Q: Which surface of the target does this binder cover? The target comes from carp (Cyprinus carpio) tensin 3, tandem duplicate 1, and the minibinder has 74 residues.

Target: MAEESEFDLDYITERIIGISFHQSCTEQTYQHNLHSITQMLQSKHADRYMVINLTERSDDLSRMNHRVVDLGWPERHAPSLHLLCSVCKNMDRWLRAYSENVLLLHCKGCKDRVGVVISSYIQLANVSTSDEHALDLYSMKKFCRDKMVNLMTPSQKR

Starting binder: PSMKELLLGLLKMLLAYLKFLVKESGYDSPEVREAIKKAEEMIKNPDEATIKDVEKVIEQVLKALYEVMQKKNQ

Predicted starting complex, target first:
């Protein structure tokens, strides 16, 4: 249906946002929606957000956002454990550096990459125990639980 | 927690996610079955495994995850 989103945007926590563009998304639609999302991020968070790109490098993403981390996640290969740990360390360092810092996990064509990263971050960050971190962990665990249910069918979730 | 315990925890989480995706997709392959088997064996008998052994099994599970993800997206 044409009303179905060309992307999914989820506030996993108040400071962690997941955005996944559907594989069928045209470049023109991608550029339009990315522009709108970028304006929203700048309006709500000013320059205190960072984009972690979990898919192929995007010139549009880098052009519209001044703080983008491209990890070199292989398009046709699974991430190495080193890459996954590097992602999680970047997330943790950014979020701990300032309480108003916000993180956008960007994915074009593979929503499950966000799930893998969030699940891994929950497990790895679980070693780091602080009171403010505990609230984020609760929200992330809920997201991962709901994500597993959402992978069945969207209508079953409702 | 030690590095090994942290990696075993990660392995458990990734295995749970892999099993969920396999059930959802119905996709199965010798590589995916072997990754699940190796991960389950590692979790049951972790004491004799080295950190490198755990890392190798994690890599196997990550590879299986992406194999299933690619089939799901087709």
């Amino acid at each position: 249906m044409a009303e179905e989103s060309e992307f999914d945007l989820d506030y996993i926590t108040e400071r962690i946002i997941g955005i996944s563009f559907h594989q069928s998304c045209t470049e023109q639609t991608y550029q339009h929606n990315l522009h709108s999302i970028t304006q929203m991020l700048q309006s709500k968070h000013a320059d205190r957000y960072m984009v972690i790109n979990l898919t192929e490098r995007s010139d549009d993403l880098s052009r519209m956002n001044h703080r983008v981390v491209d990890l070199g996640w292989p398009e046709r290969h699974a991430p190495s454990l080193h890459l996954l740990c590097s992602v999680c360390k970047n997330m943790d360092r950014w979020l701990r550096a300032y309480s108003e810092n916000v993180l956008l996990l960007h994915c074009k064509g593979c929503k499950d990459r966000v799930g893998v990263v969030i699940s891994s971050y929950i497990q790895l960050a679980n070693v780091s125990t602080s009171d403010e971190h505990a609230l984020d962990l609760y929200s992330m665990k809920k997201f991962c639980r709901d994500k597993m249910v959402n992978l069945m069918t969207p209508s079953q979730k409702r | 927690p030690s590095m090994k315990e942290l990696l075993l925890g990660l392995l458990k989480m990734l295995l749970a996610y892999l099993k969920f995706l396999v059930k959802e997709s119905g996709y199965d392959s010798p590589e995916v079955r072997e990754a699940i088997k190796k991960a389950e064996e590692m979790i049951k008998n972790p004491d004799e495994a080295t950190i490198k052994d755990v890392e190798k099994v994690i890599e196997q599970v990550l590879k299986a995850l992406y194999e299933v993800m690619q089939k799901k997206n087709q």

A: A largely helical surface. Binder helix 1 lies along the target from Asp112 to Val127, while helix 3 covers the target's Ala78 to Leu84 and also reaches Asp112. Nothing here is measured; all structures and binding outcomes are computed.

Q: The first design changes tyrosine 66 to glutamine and glutamine 70 to glutamate, in helix 3. Tyr66 rests on target Ala78; Gln70 grazes target Glu75 and Arg76. Might poorer binding be expected?

A: No, better binding is predicted, making this the incumbent, the design to build on. Gln66 meets target Arg76, His77 and Ala78, and Glu70 meets Arg76. Polar and acidic groups plausibly suit this arginine-bearing loop.

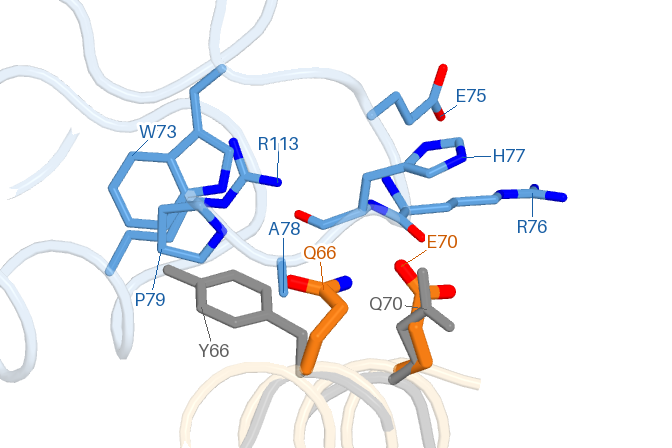
Tyrosine 66 to glutamine and glutamine 70 to glutamate by target Arg76 to Ala78, with old side chains gray, new orange and target blue. Throughout, dashed lines are the polar contacts of just the one model drawn; the text goes by what most predictions agree on, which may be fewer bonds.

Q: Does returning glutamine 66 to tyrosine, against that loop, leave binding better or worse?

A: Worse, by prediction. Tyr66 hydrogen-bonds to the backbone of target Arg76, but binder Glu70 loses that arginine. Glutamine stays, perhaps because it lets both positions engage.

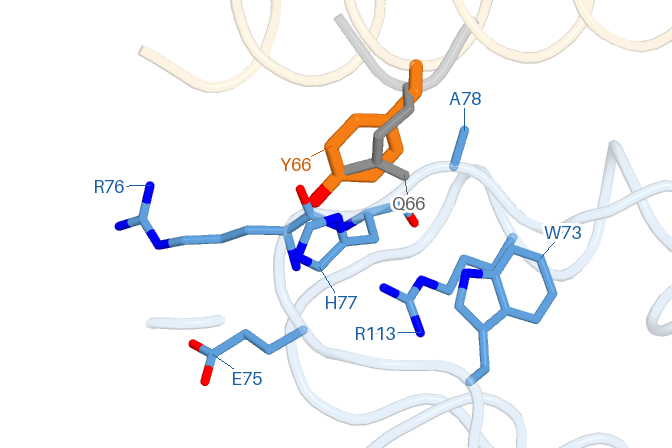
Glutamine 66 to tyrosine beside target Arg76, His77 and Ala78.

Q: In helix 1, Met13 touches target Ser119. Would you expect methionine 13 to arginine to destabilise the complex?

A: No, it is predicted to stabilise it, and is kept. Arg13 lies along target Ser119, Ile122 and Gln123. Its longer reach may outweigh repulsion from target Lys141.

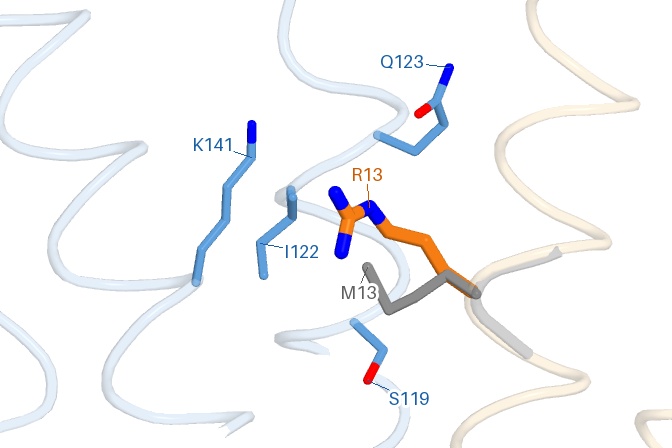
Methionine 13 to arginine among target Ser119, Ile122, Gln123 and Lys141.

Q: Neighbouring Lys12 has no lasting target contact. How does lysine 12 to arginine stack up against the incumbent?

A: Roughly level in predicted binding, so lysine remains. Arginine keeps the charge and finds no steady partner either.

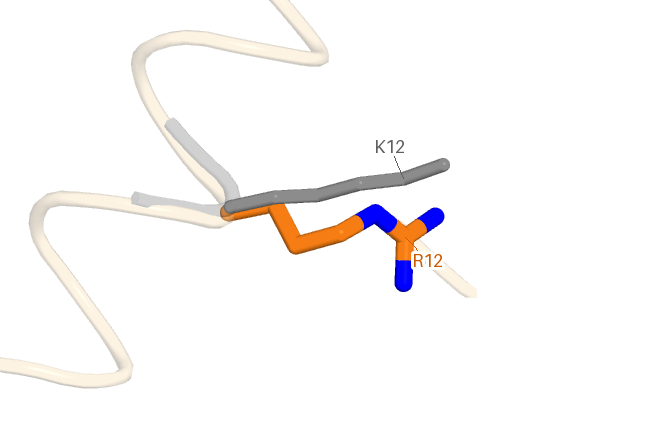
Lysine 12 to arginine, with no target residue nearby.

Q: In helix 3, Glu55 leans on target Leu81 and Ile58 skims it. Your verdict on glutamate 55 to asparagine with isoleucine 58 to valine: tighter, looser or the same?

A: Looser, as modelled. Both new residues only brush Leu81. Shorter side chains may cover it less well, though neither substitution can be singled out.

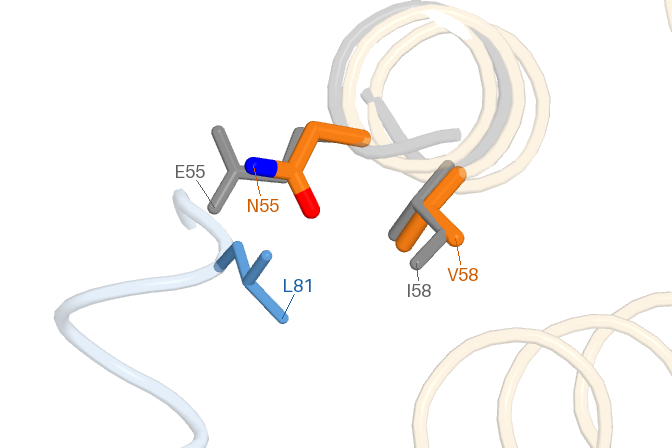
Glutamate 55 to asparagine and isoleucine 58 to valine by target Leu81.

Q: Leu6, in helix 1, contacts target Gln123 and Leu124. Might leucine 6 to tyrosine bind more poorly?

A: No, it is expected to bind better, and becomes the incumbent. Tyr6 keeps those contacts, adds target Val127 and makes a backbone hydrogen bond to Gln123. The ring probably covers more of this helix, offsetting a lost salt bridge between binder Glu70 and target Arg76.

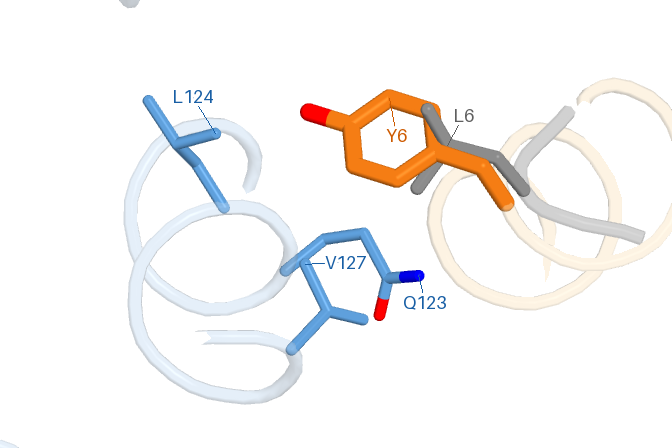
Leucine 6 to tyrosine against target Gln123, Leu124 and Val127.

Q: Take that tyrosine 6 to threonine, and glutamate 70 to glutamine where it meets target Arg76. Better or worse?

A: Predicted to be worse. Gln70 still contacts Arg76, but Thr6 hardly reaches target Gln123 and Leu124. Losing the ring is a likely cause, though the lost charge may contribute.

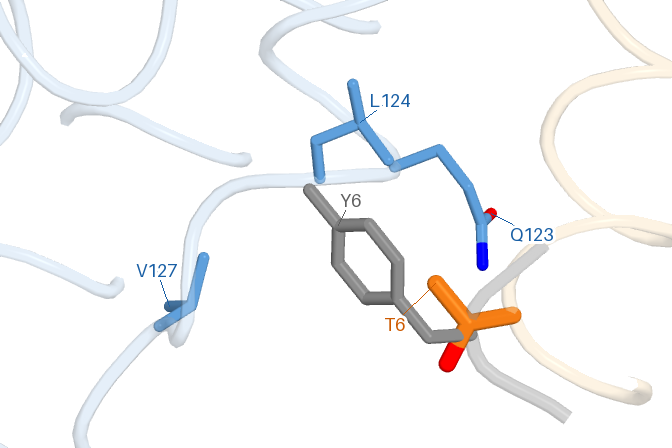
Tyrosine 6 to threonine near target Gln123, Leu124 and Val127.

Q: Binder Glu5 grazes target Gln123, and Gln66 sits on the target's Arg76 loop. Would glutamate 5 to asparagine with glutamine 66 to arginine destabilise the complex?

A: Yes, severely, the predictions say. Asn5 stays peripheral, Arg66 hydrogen-bonds to the Arg76 backbone, and binder Pro1 loses target Val127. Adjacent arginines may repel, but the two substitutions' effects cannot be separated.

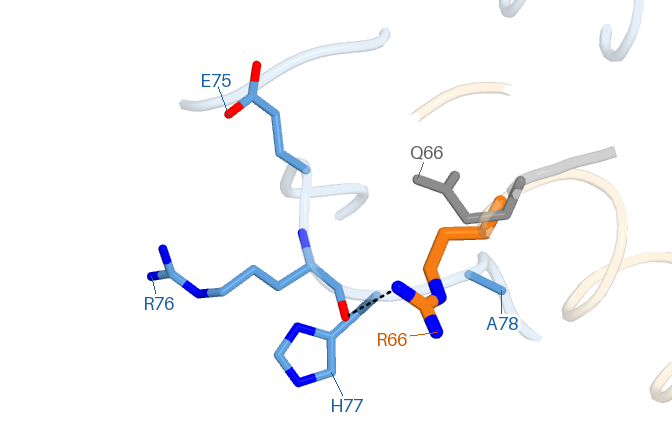
Glutamine 66 to arginine beside target Glu75 to Ala78.

Q: Leu62, in helix 3, nestles against target Pro79 and Leu84. How does leucine 62 to isoleucine compare?

A: Far behind in computed binding. Ile62 keeps Pro79 but loses Leu84, suggesting that branching nearer the backbone fits this hydrophobic spot poorly.

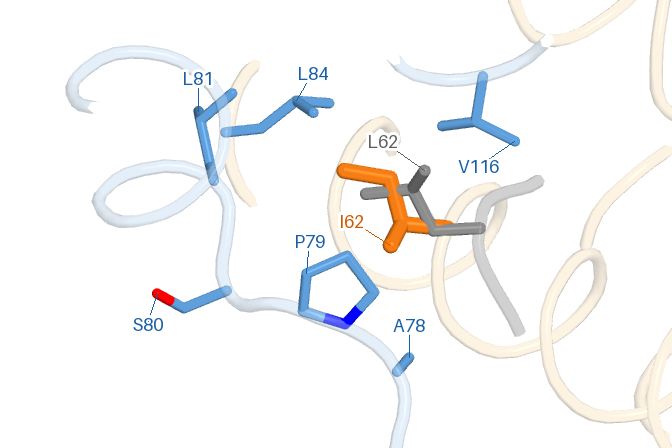
Leucine 62 to isoleucine by target Pro79 and Leu84.

Q: And your verdict on glutamate 55 to aspartate, at the contact with target Leu81?

A: Much looser, by prediction, with no reliable placement of the binder. Possibly the shorter side chain offers leucine less hydrocarbon and brings the charge too close.

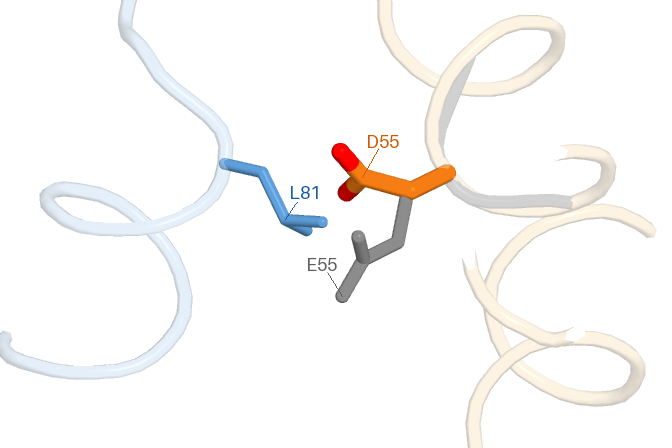
Glutamate 55 to aspartate, overlaid on the earlier pose, near target Leu81.

Q: Gly9, in helix 1, just brushes target Gln123. Might glycine 9 to tyrosine weaken binding?

A: Yes, far poorer binding is expected. The binding arrangement is uncertain, so contacts cannot explain it; there may be no room for a ring.

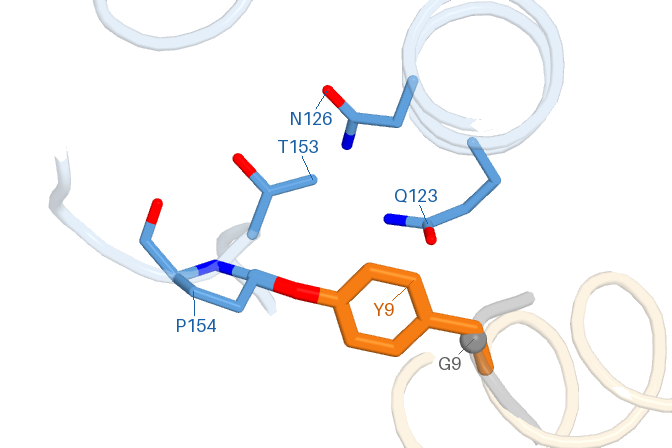
Glycine 9 to tyrosine near target Gln123, Asn126, Thr153 and Pro154.

Q: Binder Tyr6 spans target Gln123, Leu124 and Val127. Is tyrosine 6 to histidine better or worse?

A: Worse, as computed. His6 retains only Val127, and binder Leu10 loses Gln123. The smaller, more polar ring seems unable to span the patch.

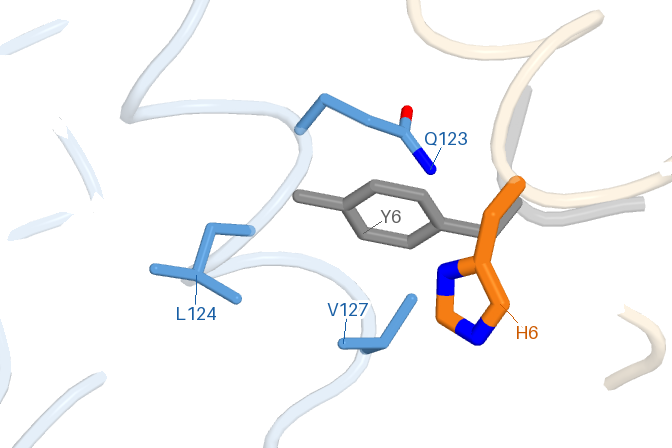
Tyrosine 6 to histidine beside target Gln123, Leu124 and Val127.

Q: Leu21, in helix 1, touches target Asp112. Would leucine 21 to phenylalanine destabilise the complex?

A: Yes, a large loss is predicted. Phe21 adds target Leu151, but binder Tyr17 loses its hydrogen bond to Asp112. The added bulk may displace that tyrosine.

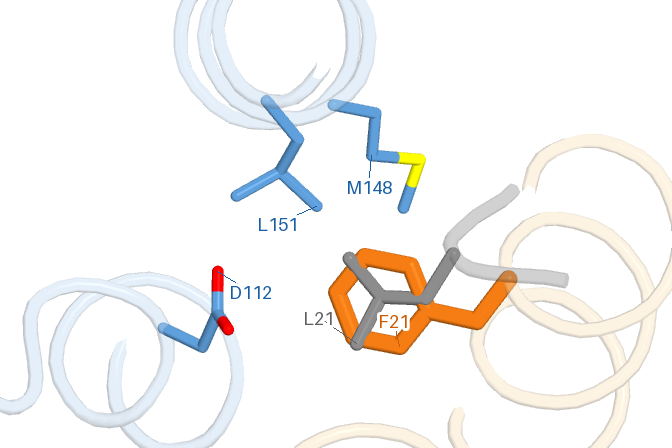
Leucine 21 to phenylalanine among target Asp112, Met148 and Leu151.

Q: Leu10, in helix 1, lies against target Ser120 and Gln123. Where does leucine 10 to serine stand against the incumbent?

A: Far behind, by prediction. Ser10 scarcely reaches Gln123, and binder Tyr6 loses its hydrogen bond and its contact with target Val127. Leucine's bulk probably seats this end of the helix.

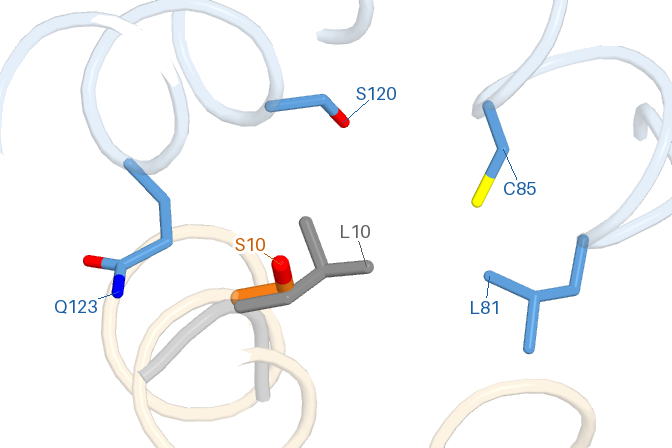
Leucine 10 to serine near target Leu81, Ser120 and Gln123.

Q: Both binder positions contact target Gln123, so what about tyrosine 6 to leucine with leucine 10 to tyrosine: tighter, looser or the same?

A: Much looser, as modelled. Tyr10 touches target Leu81, Ser120, Gln123 and Leu124 and hydrogen-bonds to Ser120, yet Leu6 makes little contact and binder Pro1 loses target Val127. The new ring may wedge the helix away, though Tyr6 is missing too.

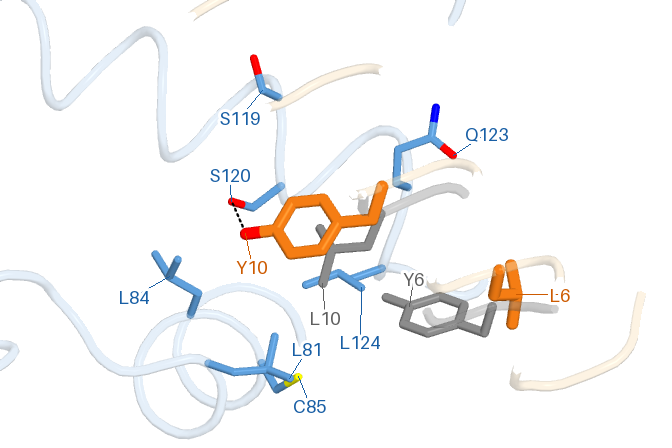
Leucine 10 to tyrosine and tyrosine 6 to leucine by target Leu81, Ser120 and Gln123.

Q: Binder Leu10 rests on target Ser120, and Glu24 sits near the like-charged target Asp112. Might leucine 10 to tyrosine with glutamate 24 to isoleucine bind more poorly?

A: Yes, far poorer binding is expected, and no dependable arrangement emerges. Crowding by Tyr10 would fit both designs containing it, but neither isolates it.

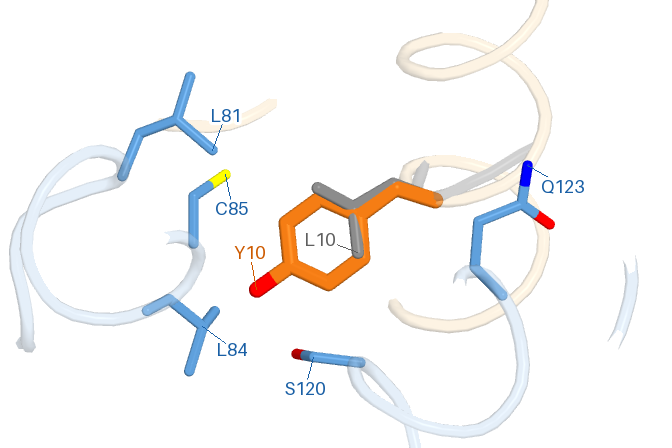
Leucine 10 to tyrosine, overlaid on the earlier pose, near target Leu81, Leu84 and Ser120.

Q: Back at the contact with target Pro79 and Leu84, is leucine 62 to tryptophan better or worse?

A: Far worse in the predictions, which cannot place the binder with confidence. The indole is probably too large.

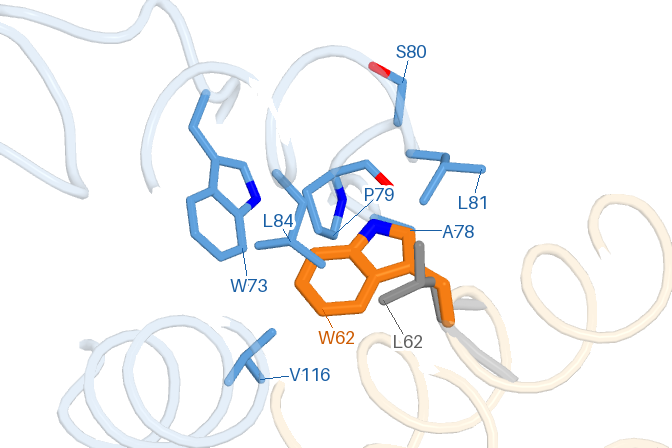
Leucine 62 to tryptophan, overlaid on the earlier pose, by target Pro79 and Leu84.

Q: In helix 3, Met69 contacts target Asp112 and Val116, while Asn73 skims target Gln23, Gly109 and Cys110. Would methionine 69 to alanine with asparagine 73 to glutamine destabilise the complex?

A: Yes, that is the prediction. Gln73 hydrogen-bonds to the Gly109 backbone, but Ala69 loses Val116. The lost hydrophobic contact may matter more.

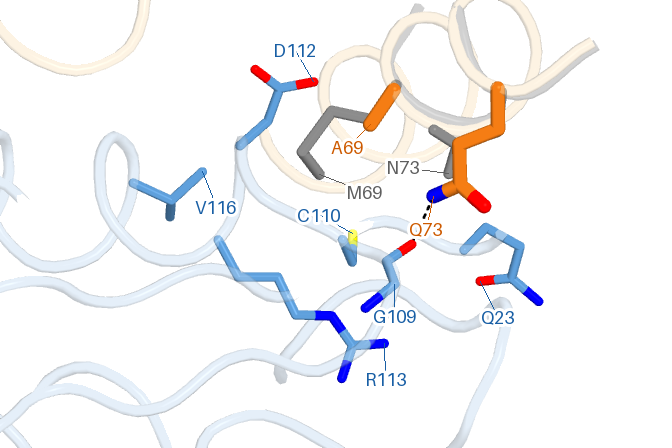
Methionine 69 to alanine and asparagine 73 to glutamine near target Gly109, Asp112 and Val116.

Q: How does leucine 62 to methionine, again at target Pro79 and Leu84, stack up?

A: Far behind in predicted binding. Met62 keeps both and adds target Ser80 and Leu81, but binder Tyr6 loses its hydrogen bond and target Val127, and binder Leu10 loses target Gln123. A different shape here may shift helix 1.

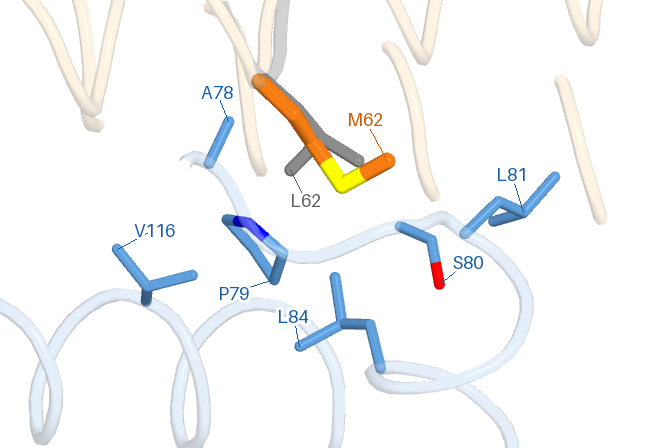
Leucine 62 to methionine among target Pro79, Ser80, Leu81 and Leu84.

Q: Which design comes out best overall?

A: The one carrying leucine 6 to tyrosine, methionine 13 to arginine, tyrosine 66 to glutamine and glutamine 70 to glutamate. It is predicted to bind far better than the start, with a confidently modelled interface.

Final binder: PSMKEYLLGLLKRLLAYLKFLVKESGYDSPEVREAIKKAEEMIKNPDEATIKDVEKVIEQVLKALQEVMEKKNQ

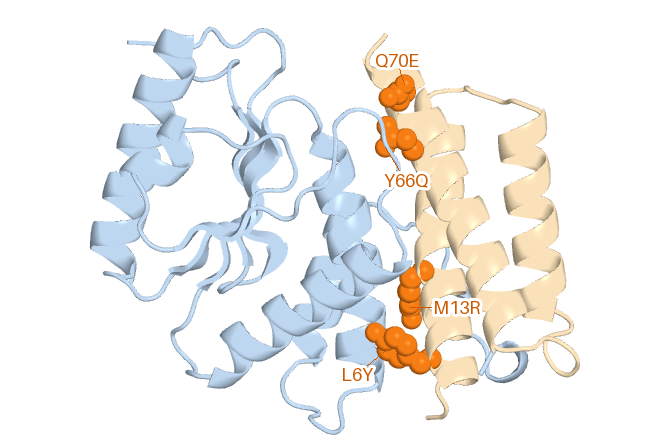
The final complex, target pale blue and binder pale orange, with substituted side chains as orange spheres.

Q: What does this target want from a binder?

A: On helix 1, the predictions favor tyrosine at 6, across target Gln123, Leu124 and Val127; leucine at 10, against target Ser120; and a long arginine at 13, reaching target Ile122. They also favor keeping Gly9 and Leu21, the latter perhaps preserving binder Tyr17's hydrogen bond to target Asp112.

On helix 3, they favor glutamate at 55 over target Leu81, and leucine at 62 against target Pro79 and Leu84, where even isoleucine and methionine fare far worse. Gln66 with Glu70 suits the target's Arg76 loop, Met69 covers target Val116, and Lys72 forms a salt bridge with target Asp112.

They disfavor shortening the side chains at 6, 10 and 55, and adding rings at 9, 21, 62 and probably 10. An extra local contact or hydrogen bond is a poor trade when established contacts are lost elsewhere.